Designing a minibinder for a bacterial response regulator

The binder covers a patch of the target made of one helix, a short loop and the strand that follows, where hydrophobic side chains lie among acidic ones. The target is a response regulator from a bacterial two-component system, and the binder has three helices. All structures and outcomes here come from modeling, so any statement about binding is a prediction rather than a measurement.

Target sequence: MSSSEDSLRALVVDDSGATRLRIKSILEKCGFGIIWDSMTGIESVAKCKALNPQLIVINVPDMMGIEVIKRMLSRDNTVKMLIIGRPGQESYIGEAILIGAIDYFLEPFKDEDVAEMVWRIFQ

Starting binder: MRRRRRRRRRAREAIRDAARLLERANGEGVTAVELLRIIRFLARFLREEGDPEQFDELEDGLEFLVEAMR

Co-folded model of the target and the binder:
């Protein structure tokens, strides 16, 4: 039988609806078949559990965001986590990498740069 | 094998040091950007995606930032 992960699934977590839509479009072009989104905060943990994604693209705006990503990664340490960063969030980005996030990108970003990062992660 | 293990141990330690400095830098300016670049390289190095020959250069950069922030 095929594995339980035949379709690529991603979760996009950010409080900006424009950013969520933009990242979803990039991931569709990268071949993700199922893409959910969420605002930051505890609701994203529940969506992560329900979706069981291979990729999480997430903004960490504060220390509660650090707790969110800890919960996501403690459940499944095989998930790939990519951090959306904004000026002033550098310490949270660093902490996320320590916890197990695989990489980050900063706003402003180019769509092709994010797509390239995603391709590298899933090679 | 011994060289690779030593570099991996040093890389994990360097990430911790860089993250501590990043908290002290209050996430602003050239220092914060430099620390993030170091963290990214080290994370990629631990995933075997980076050129290990660049490791020493990045350690030198981290030492400079530690000194600058004392």
């Amino acid at each position: 039988m095929s594995s339980s992960e035949d379709s690529l699934r991603a979760l996009v977590v950010d409080d900006s609806g424009a950013t969520r839509l933009r990242i979803k479009s990039i991931l569709e072009k990268c071949g993700f078949g199922i893409i959910w989104d969420s605002m930051t905060g505890i609701e994203s943990v529940a969506k992560c559990k329900a979706l069981n994604p291979q990729l999480i693209v997430i903004n960490v705006p504060d220390m509660m965001g650090i707790e969110v990503i800890k919960r996501m990664l403690s459940r499944d340490n095989t998930v790939k986590m990519l951090i959306i960063g904004r000026p002033g969030q550098e310490s949270y980005i660093g902490e996320a990498i320590l916890i197990g996030a695989i990489d980050y990108f900063l706003e402003p970003f180019k769509d092709e740069d994010v797509a390239e990062m995603v391709w590298r992660i899933f090679q | 094998m011994r060289r690779r293990r030593r570099r991996r141990r040093r890389a994990r330690e360097a990430i911790r040091d860089a993250a501590r400095l990043l908290e002290r830098a209050n996430g602003e300016g050239v220092t914060a950007v430099e620390l993030l670049r170091i963290i990214r390289f080290l994370a990629r190095f631990l995933r075997e995606e980076g050129d290990p020959e660049q490791f020493d250069e990045l350690e030198d950069g981290l030492e400079f930032l530690v000194e600058a922030m004392r």

On the target, the helix presents E90, S91, I93, G94, E95, I97 and L98, the loop A101 and I102, and the strand D103, Y104 and L106. Residues numbered 70 or below in what follows are the binder's. At the start, L22 on its first helix lies against E90 and S91, while its second helix offers A32, L36, I39 and the arginines R40, R44 and R47. Each trial mutates the baseline, the best design so far, and is compared with it.

Is this binder improved by R40M and R47Y? It appears not; predicted binding worsens. In the baseline, R40 forms a salt bridge with the target's D103 and hydrogen-bonds to the Y104 backbone, while R47 hydrogen-bonds to the I102 backbone. Methionine cannot replace that charge or hydrogen bond, a plausible cost, but the variant has no reliable pose in which to check.

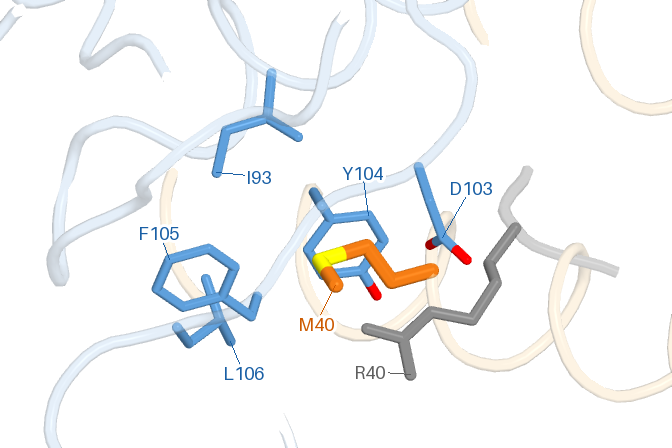
R40M is laid onto the baseline pose near D103 and Y104, with the old side chain gray, the new one orange and target residues blue. These views use one predicted model apiece and draw its polar contacts as dashes; a bond that most other predictions lack is treated as absent in the text.

Should R16Y and L22H go into an affinity-maturation round? No; they are predicted to undermine binding. Both are on the first helix, where R16 grazes the target's L98 and L22 rests against E90 and S91. Polar histidine may fill leucine's place poorly, though the model cannot place this variant with confidence.

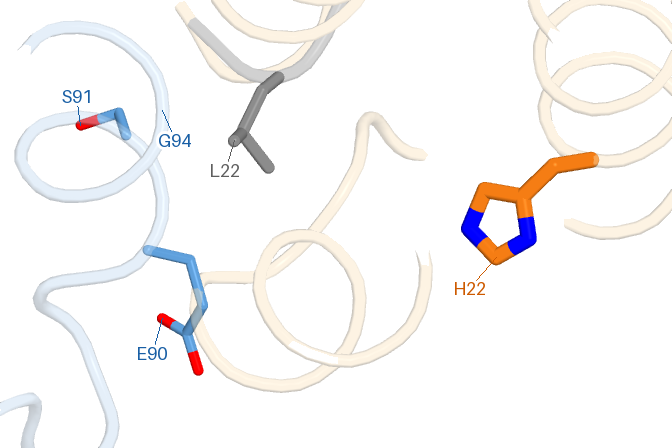
L22H is overlaid on the baseline pose beside the target's E90, S91 and G94.

Would you agree that G27R with R40K makes a better binder? The prediction disagrees; it binds worse. G27, late in the first helix, only brushes the target around E90 and S91, and arginine adds considerable bulk there. Lysine keeps the charge that R40 offers D103. With the pose uncertain, neither mutation can be singled out.

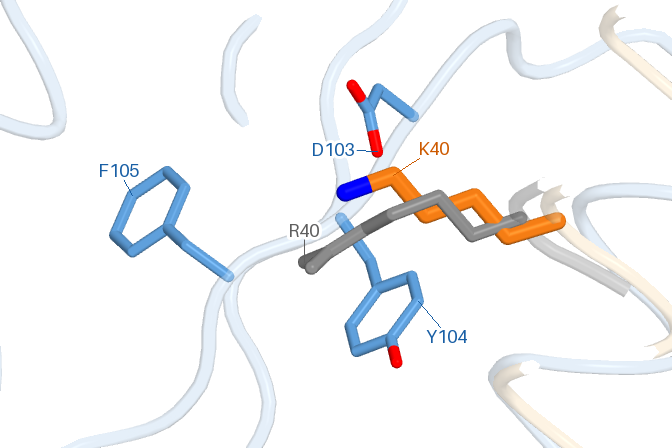
R40K is shown with the target's D103, Y104 and F105.

Do R37W and I39F improve the binder? It appears not; computed binding weakens. On the second helix, R37 skims the target's Y104 and I39 sits against I97. Two large rings may crowd this face, but no dependable pose emerges to confirm it.

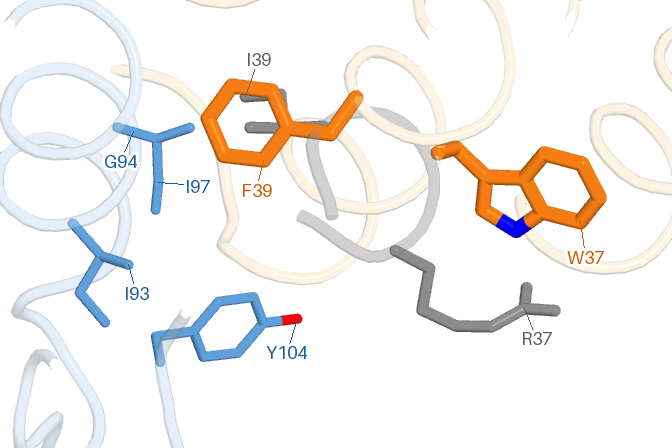
I39F and R37W are laid onto the baseline pose near the target's I93, I97 and Y104.

Are I15Y and A43W worth taking into affinity maturation? No; they are expected to weaken binding. I15 on the first helix lightly touches the target's L98, and A43 on the second lightly touches I97. Light contact need not mean room for an aromatic ring, although the variant's placement is too uncertain to show a clash.

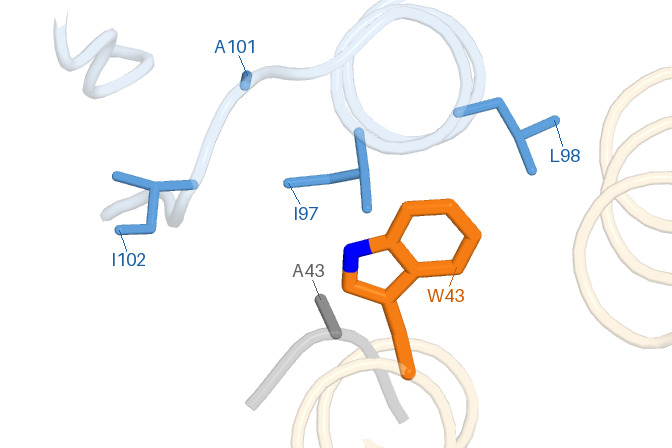
A43W is shown with the target's I97, L98, A101 and I102.

Does the claim that E23Y and L36I beat the baseline hold up? No; modeled binding is worse. E23Y removes a negative charge close to the target's E95, which should help in principle. However, L36 nestles among E90, I93 and Y104, and isoleucine, branched nearer the backbone, may fit there less well. Without a trustworthy pose, that remains an inference.

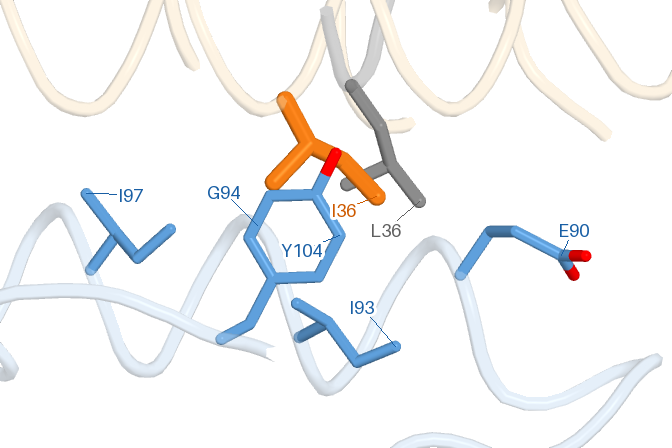
L36I is shown among the target's E90, I93, I97 and Y104.

Is the binder improved by A32K and E59Q? It appears so; predicted binding strengthens. K32, early in the second helix, keeps alanine's contact with the target's E90 and brings a positive charge near it, though no salt bridge appears. On the third helix, Q59 now grazes L98, and V66 gains contact with L98 too. Both mutations make the binder less negative, which may suit this acidic patch, and both enter the baseline.

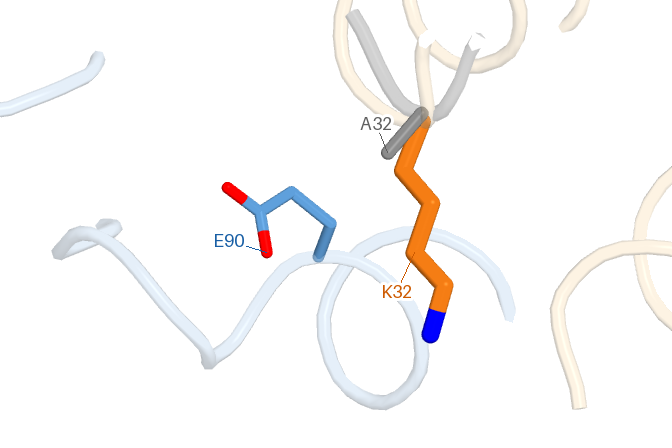
A32K is shown beside the target's E90.

Should R44E and M69A go forward into affinity maturation? No; they seem to undermine predicted binding. R44E gives up a salt bridge with the target's D103, and M69A removes the third helix's contact with E90 and S91. The pose shifts, with I15 and L22 gaining contacts while V33, L62 and E63 lose theirs. Either the reversed charge or the shortened side chain could be responsible.

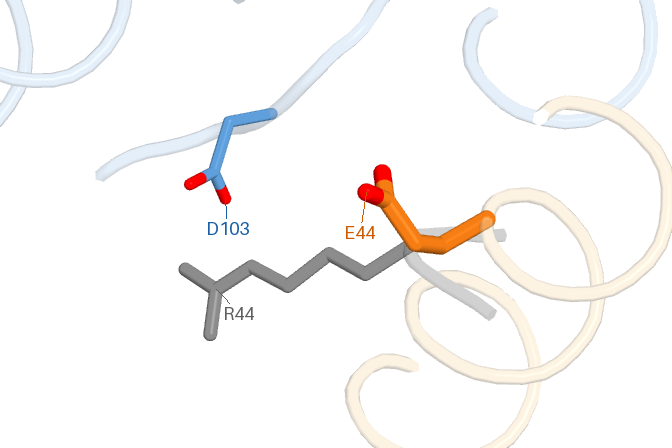
R44E is shown with the target's D103.

Would you agree that the I39S and R40K variant binds better? The model disagrees; it binds worse. Small, polar serine hardly reaches the target's I97, which isoleucine covers. K40 still pairs with D103 but lacks arginine's hydrogen bond to the Y104 backbone, and R44 loses its own bridge to D103. The lost hydrophobic cover is a plausible cause, though it is not tested alone.

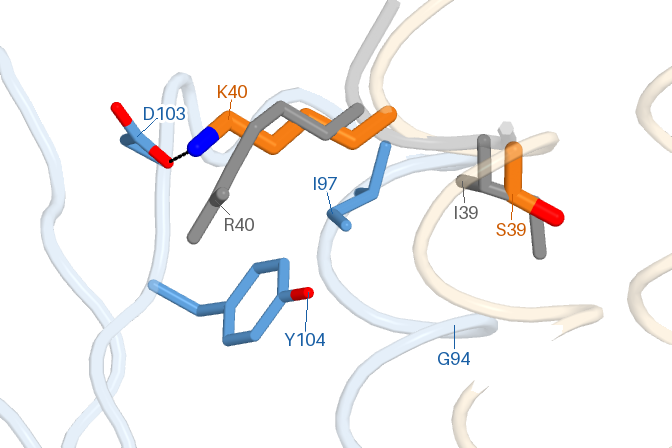
R40K and I39S are shown with the target's G94, I97, D103 and Y104.

Do L36Y and R37K improve this binder? It appears not; predicted binding is far worse, and the pose is unreliable. R37 only skims the target's Y104, whereas L36 fits among E90, I93 and Y104. Both replacements of L36 accompany losses, which suggests that the spot suits leucine's shape, although each comes with a second mutation.

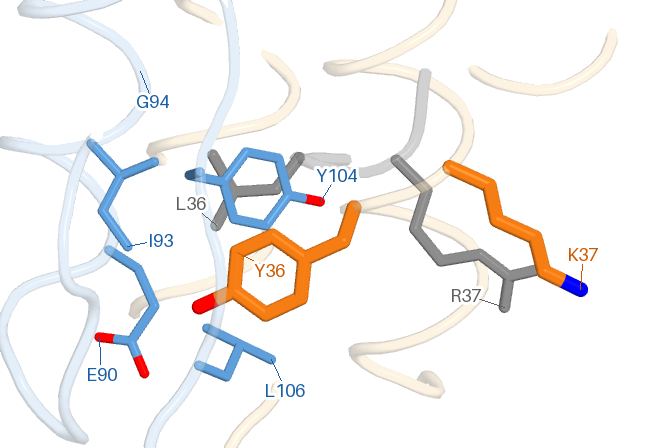
L36Y and R37K are shown near the target's E90, I93, Y104 and L106.

Do V30A and M69L belong in an affinity-maturation round? Yes; they are predicted to boost binding. Position 30, in a loop, has no lasting target contact before or after. L69 keeps methionine's contacts with the target's E90 and S91, while V33 loses touch with E90. Leucine may fill the site with less flexibility, but the contacts do not explain the gain. Both mutations are kept.

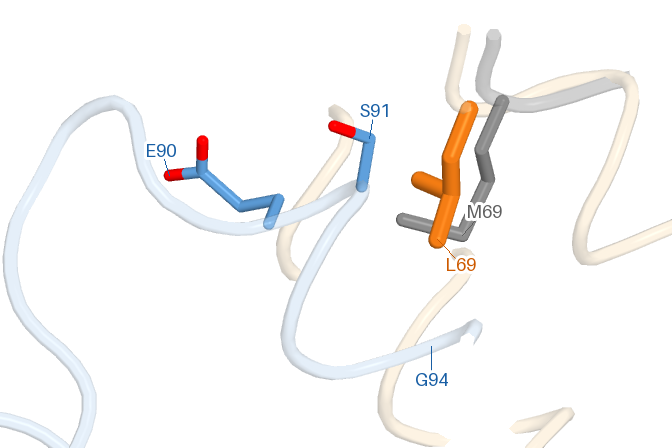
M69L is shown with the target's E90, S91 and G94.

Is it fair to say that L35K, R37E, V66I and A68F together beat the baseline? Yes; computed binding is better. V66 lies against the target's G94, E95 and L98, and the larger isoleucine also reaches S91. I39 gains G94 and L98, and L42 gains L98, although E63 loses it. E37 grazes Y104 as arginine does, and positions 35 and 68 stay clear of the target. Closer packing along the target helix may explain the gain, which belongs to the group, and all four are carried forward.

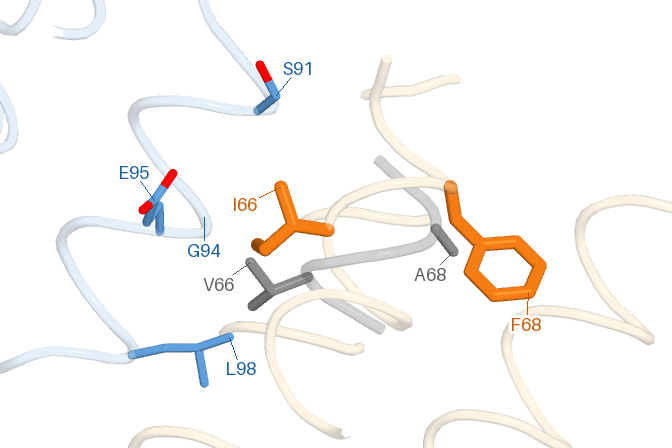
V66I and A68F are shown with the target's S91, G94, E95 and L98.

Is the binder improved by K32E and E37V? It appears not; modeled binding falls sharply. E32 still touches the target's E90, but now sets one negative charge against another, and V37 merely brushes Y104, as glutamate does. Farther along, L42 and A43 lose contact with L98 and I97, and R47 loses its hydrogen bond to I102. Repulsion at position 32 would fit the earlier gain with lysine there.

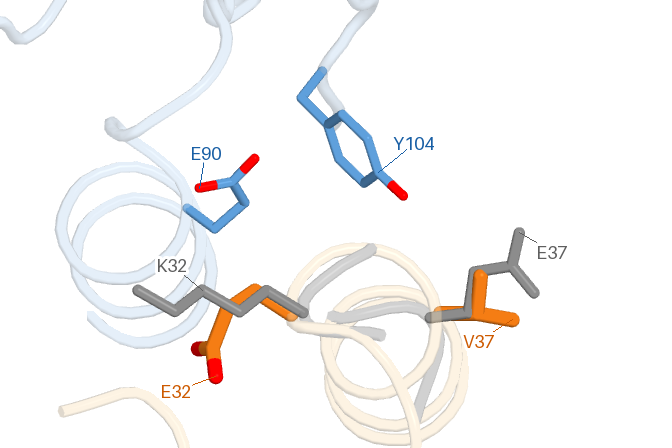
K32E and E37V are shown with the target's E90 and Y104.

Should V33A and F55E go into affinity maturation? No; they are predicted to undermine binding badly. V33 on the second helix rests on the target's L106, and F55 on the third just touches L98. Alanine offers L106 less hydrophobic surface, and glutamate adds negative charge to a binder facing an acidic patch. Either could matter, but the model finds no convincing pose.

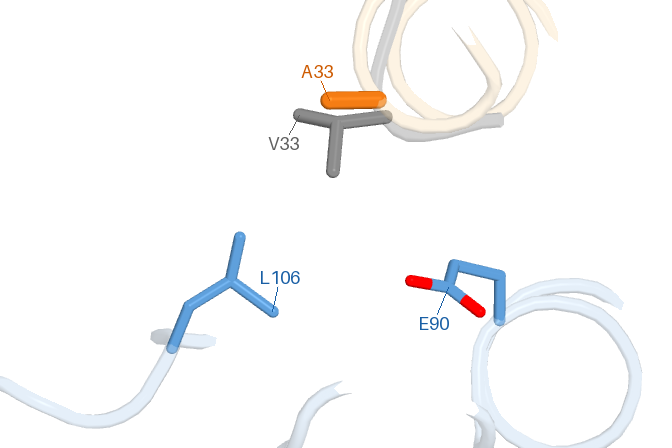
V33A is laid onto the baseline pose near the target's E90 and L106.

Would you agree that V33R with I66R makes a better binder? The prediction disagrees; it binds far worse. R33 still contacts the target's L106. R66 gains a salt bridge with E95 but gives up isoleucine's contacts with S91 and G94. L69 picks up G94 and a backbone hydrogen bond to S91, yet I39, L42 and A43 each lose a contact with the target helix. The new polar bonds apparently cannot make up for the lost packing.

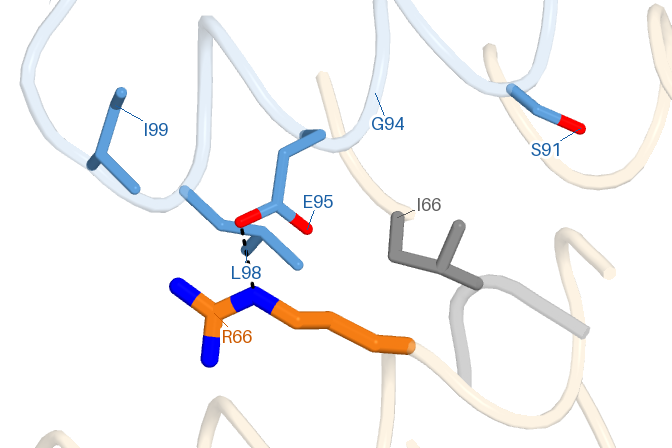
I66R is shown with the target's S91, G94, E95 and L98.

Do R40K and F55K improve the binder? It appears so; predicted binding strengthens. K40 keeps the salt bridge with the target's D103 and the contact with Y104, without the backbone hydrogen bond. K55 no longer touches L98. E37 settles against Y104, while I39 loses G94 and I97 and L42 loses L98, so the contacts do not clearly explain the gain. R40K also appears in two losing pairs, so its value may depend on its company. Both mutations join the baseline.

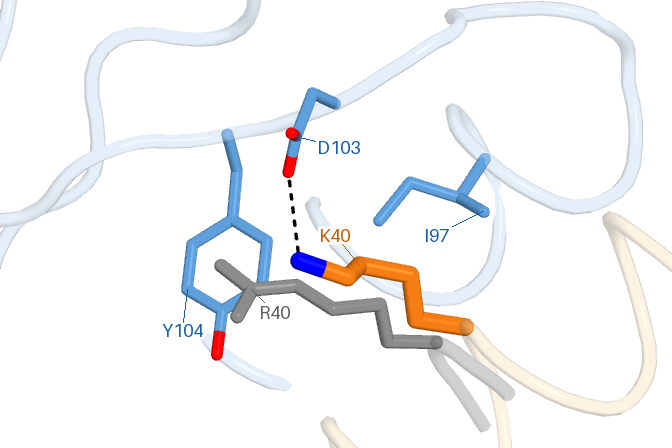
R40K is shown with the target's I97, D103 and Y104.

Are G29E and E63K worth taking into affinity maturation? No; expected binding drops steeply. Loop position 29 stays off the target either way. K63 on the third helix gains contact with the target's L98, but I39 loses L98, A43 loses I97 and I66 loses S91. Lysine may intrude on this packing, or replacing glycine may strain the loop.

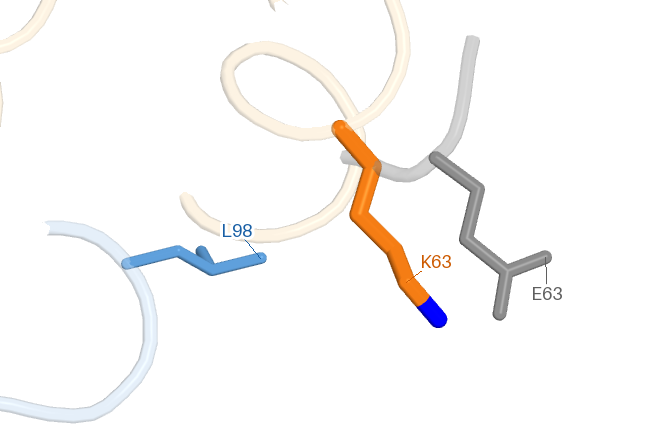
E63K is shown beside the target's L98.

The best design overall is the baseline formed by adding R40K and F55K, which also carries V30A, A32K, L35K, R37E, E59Q, V66I, A68F and M69L. It is predicted to bind far better than the start, with a confidently modeled interface.

Final binder: MRRRRRRRRRAREAIRDAARLLERANGEGATKVEKLEIIKFLARFLREEGDPEQKDELQDGLEFLIEFLR

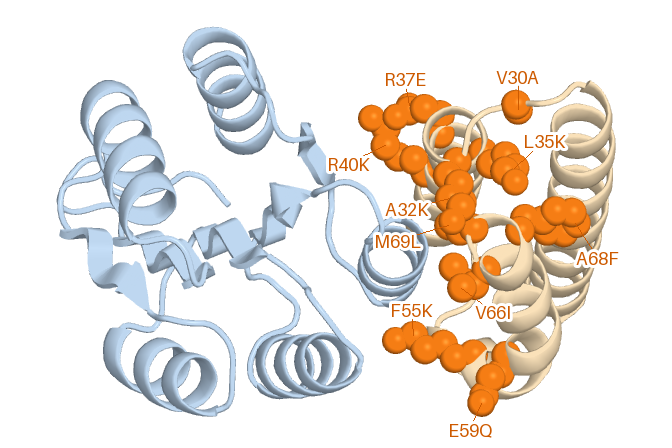
The final complex shows the target in pale blue and the binder in pale orange, with side chains that differ from the start as orange spheres.

What does this target want from a binder? The predictions favor modestly sized hydrophobic side chains from the binder's second and third helices. I39, A43, L62 and I66 gather around the target's L98, with A43 also meeting I97 and I66 lying across G94. L36 fits against I93 and Y104, V33 covers L106, and L69 rests on E90 and S91.

Around this core, they favor positive charge facing the target's acids, with K32 by E90 and salt bridges from K40 to D103 and R70 to E95. E37 hydrogen-bonds to Y104, and R47 lies against I102.

Since every trial combines mutations, the warnings are inferences. The predictions discourage aromatic rings at binder positions 36, 39 and 43, negative charge at 32 and 44, smaller side chains at 33, 39 and 69, and trading the close fit at 66 for a salt bridge.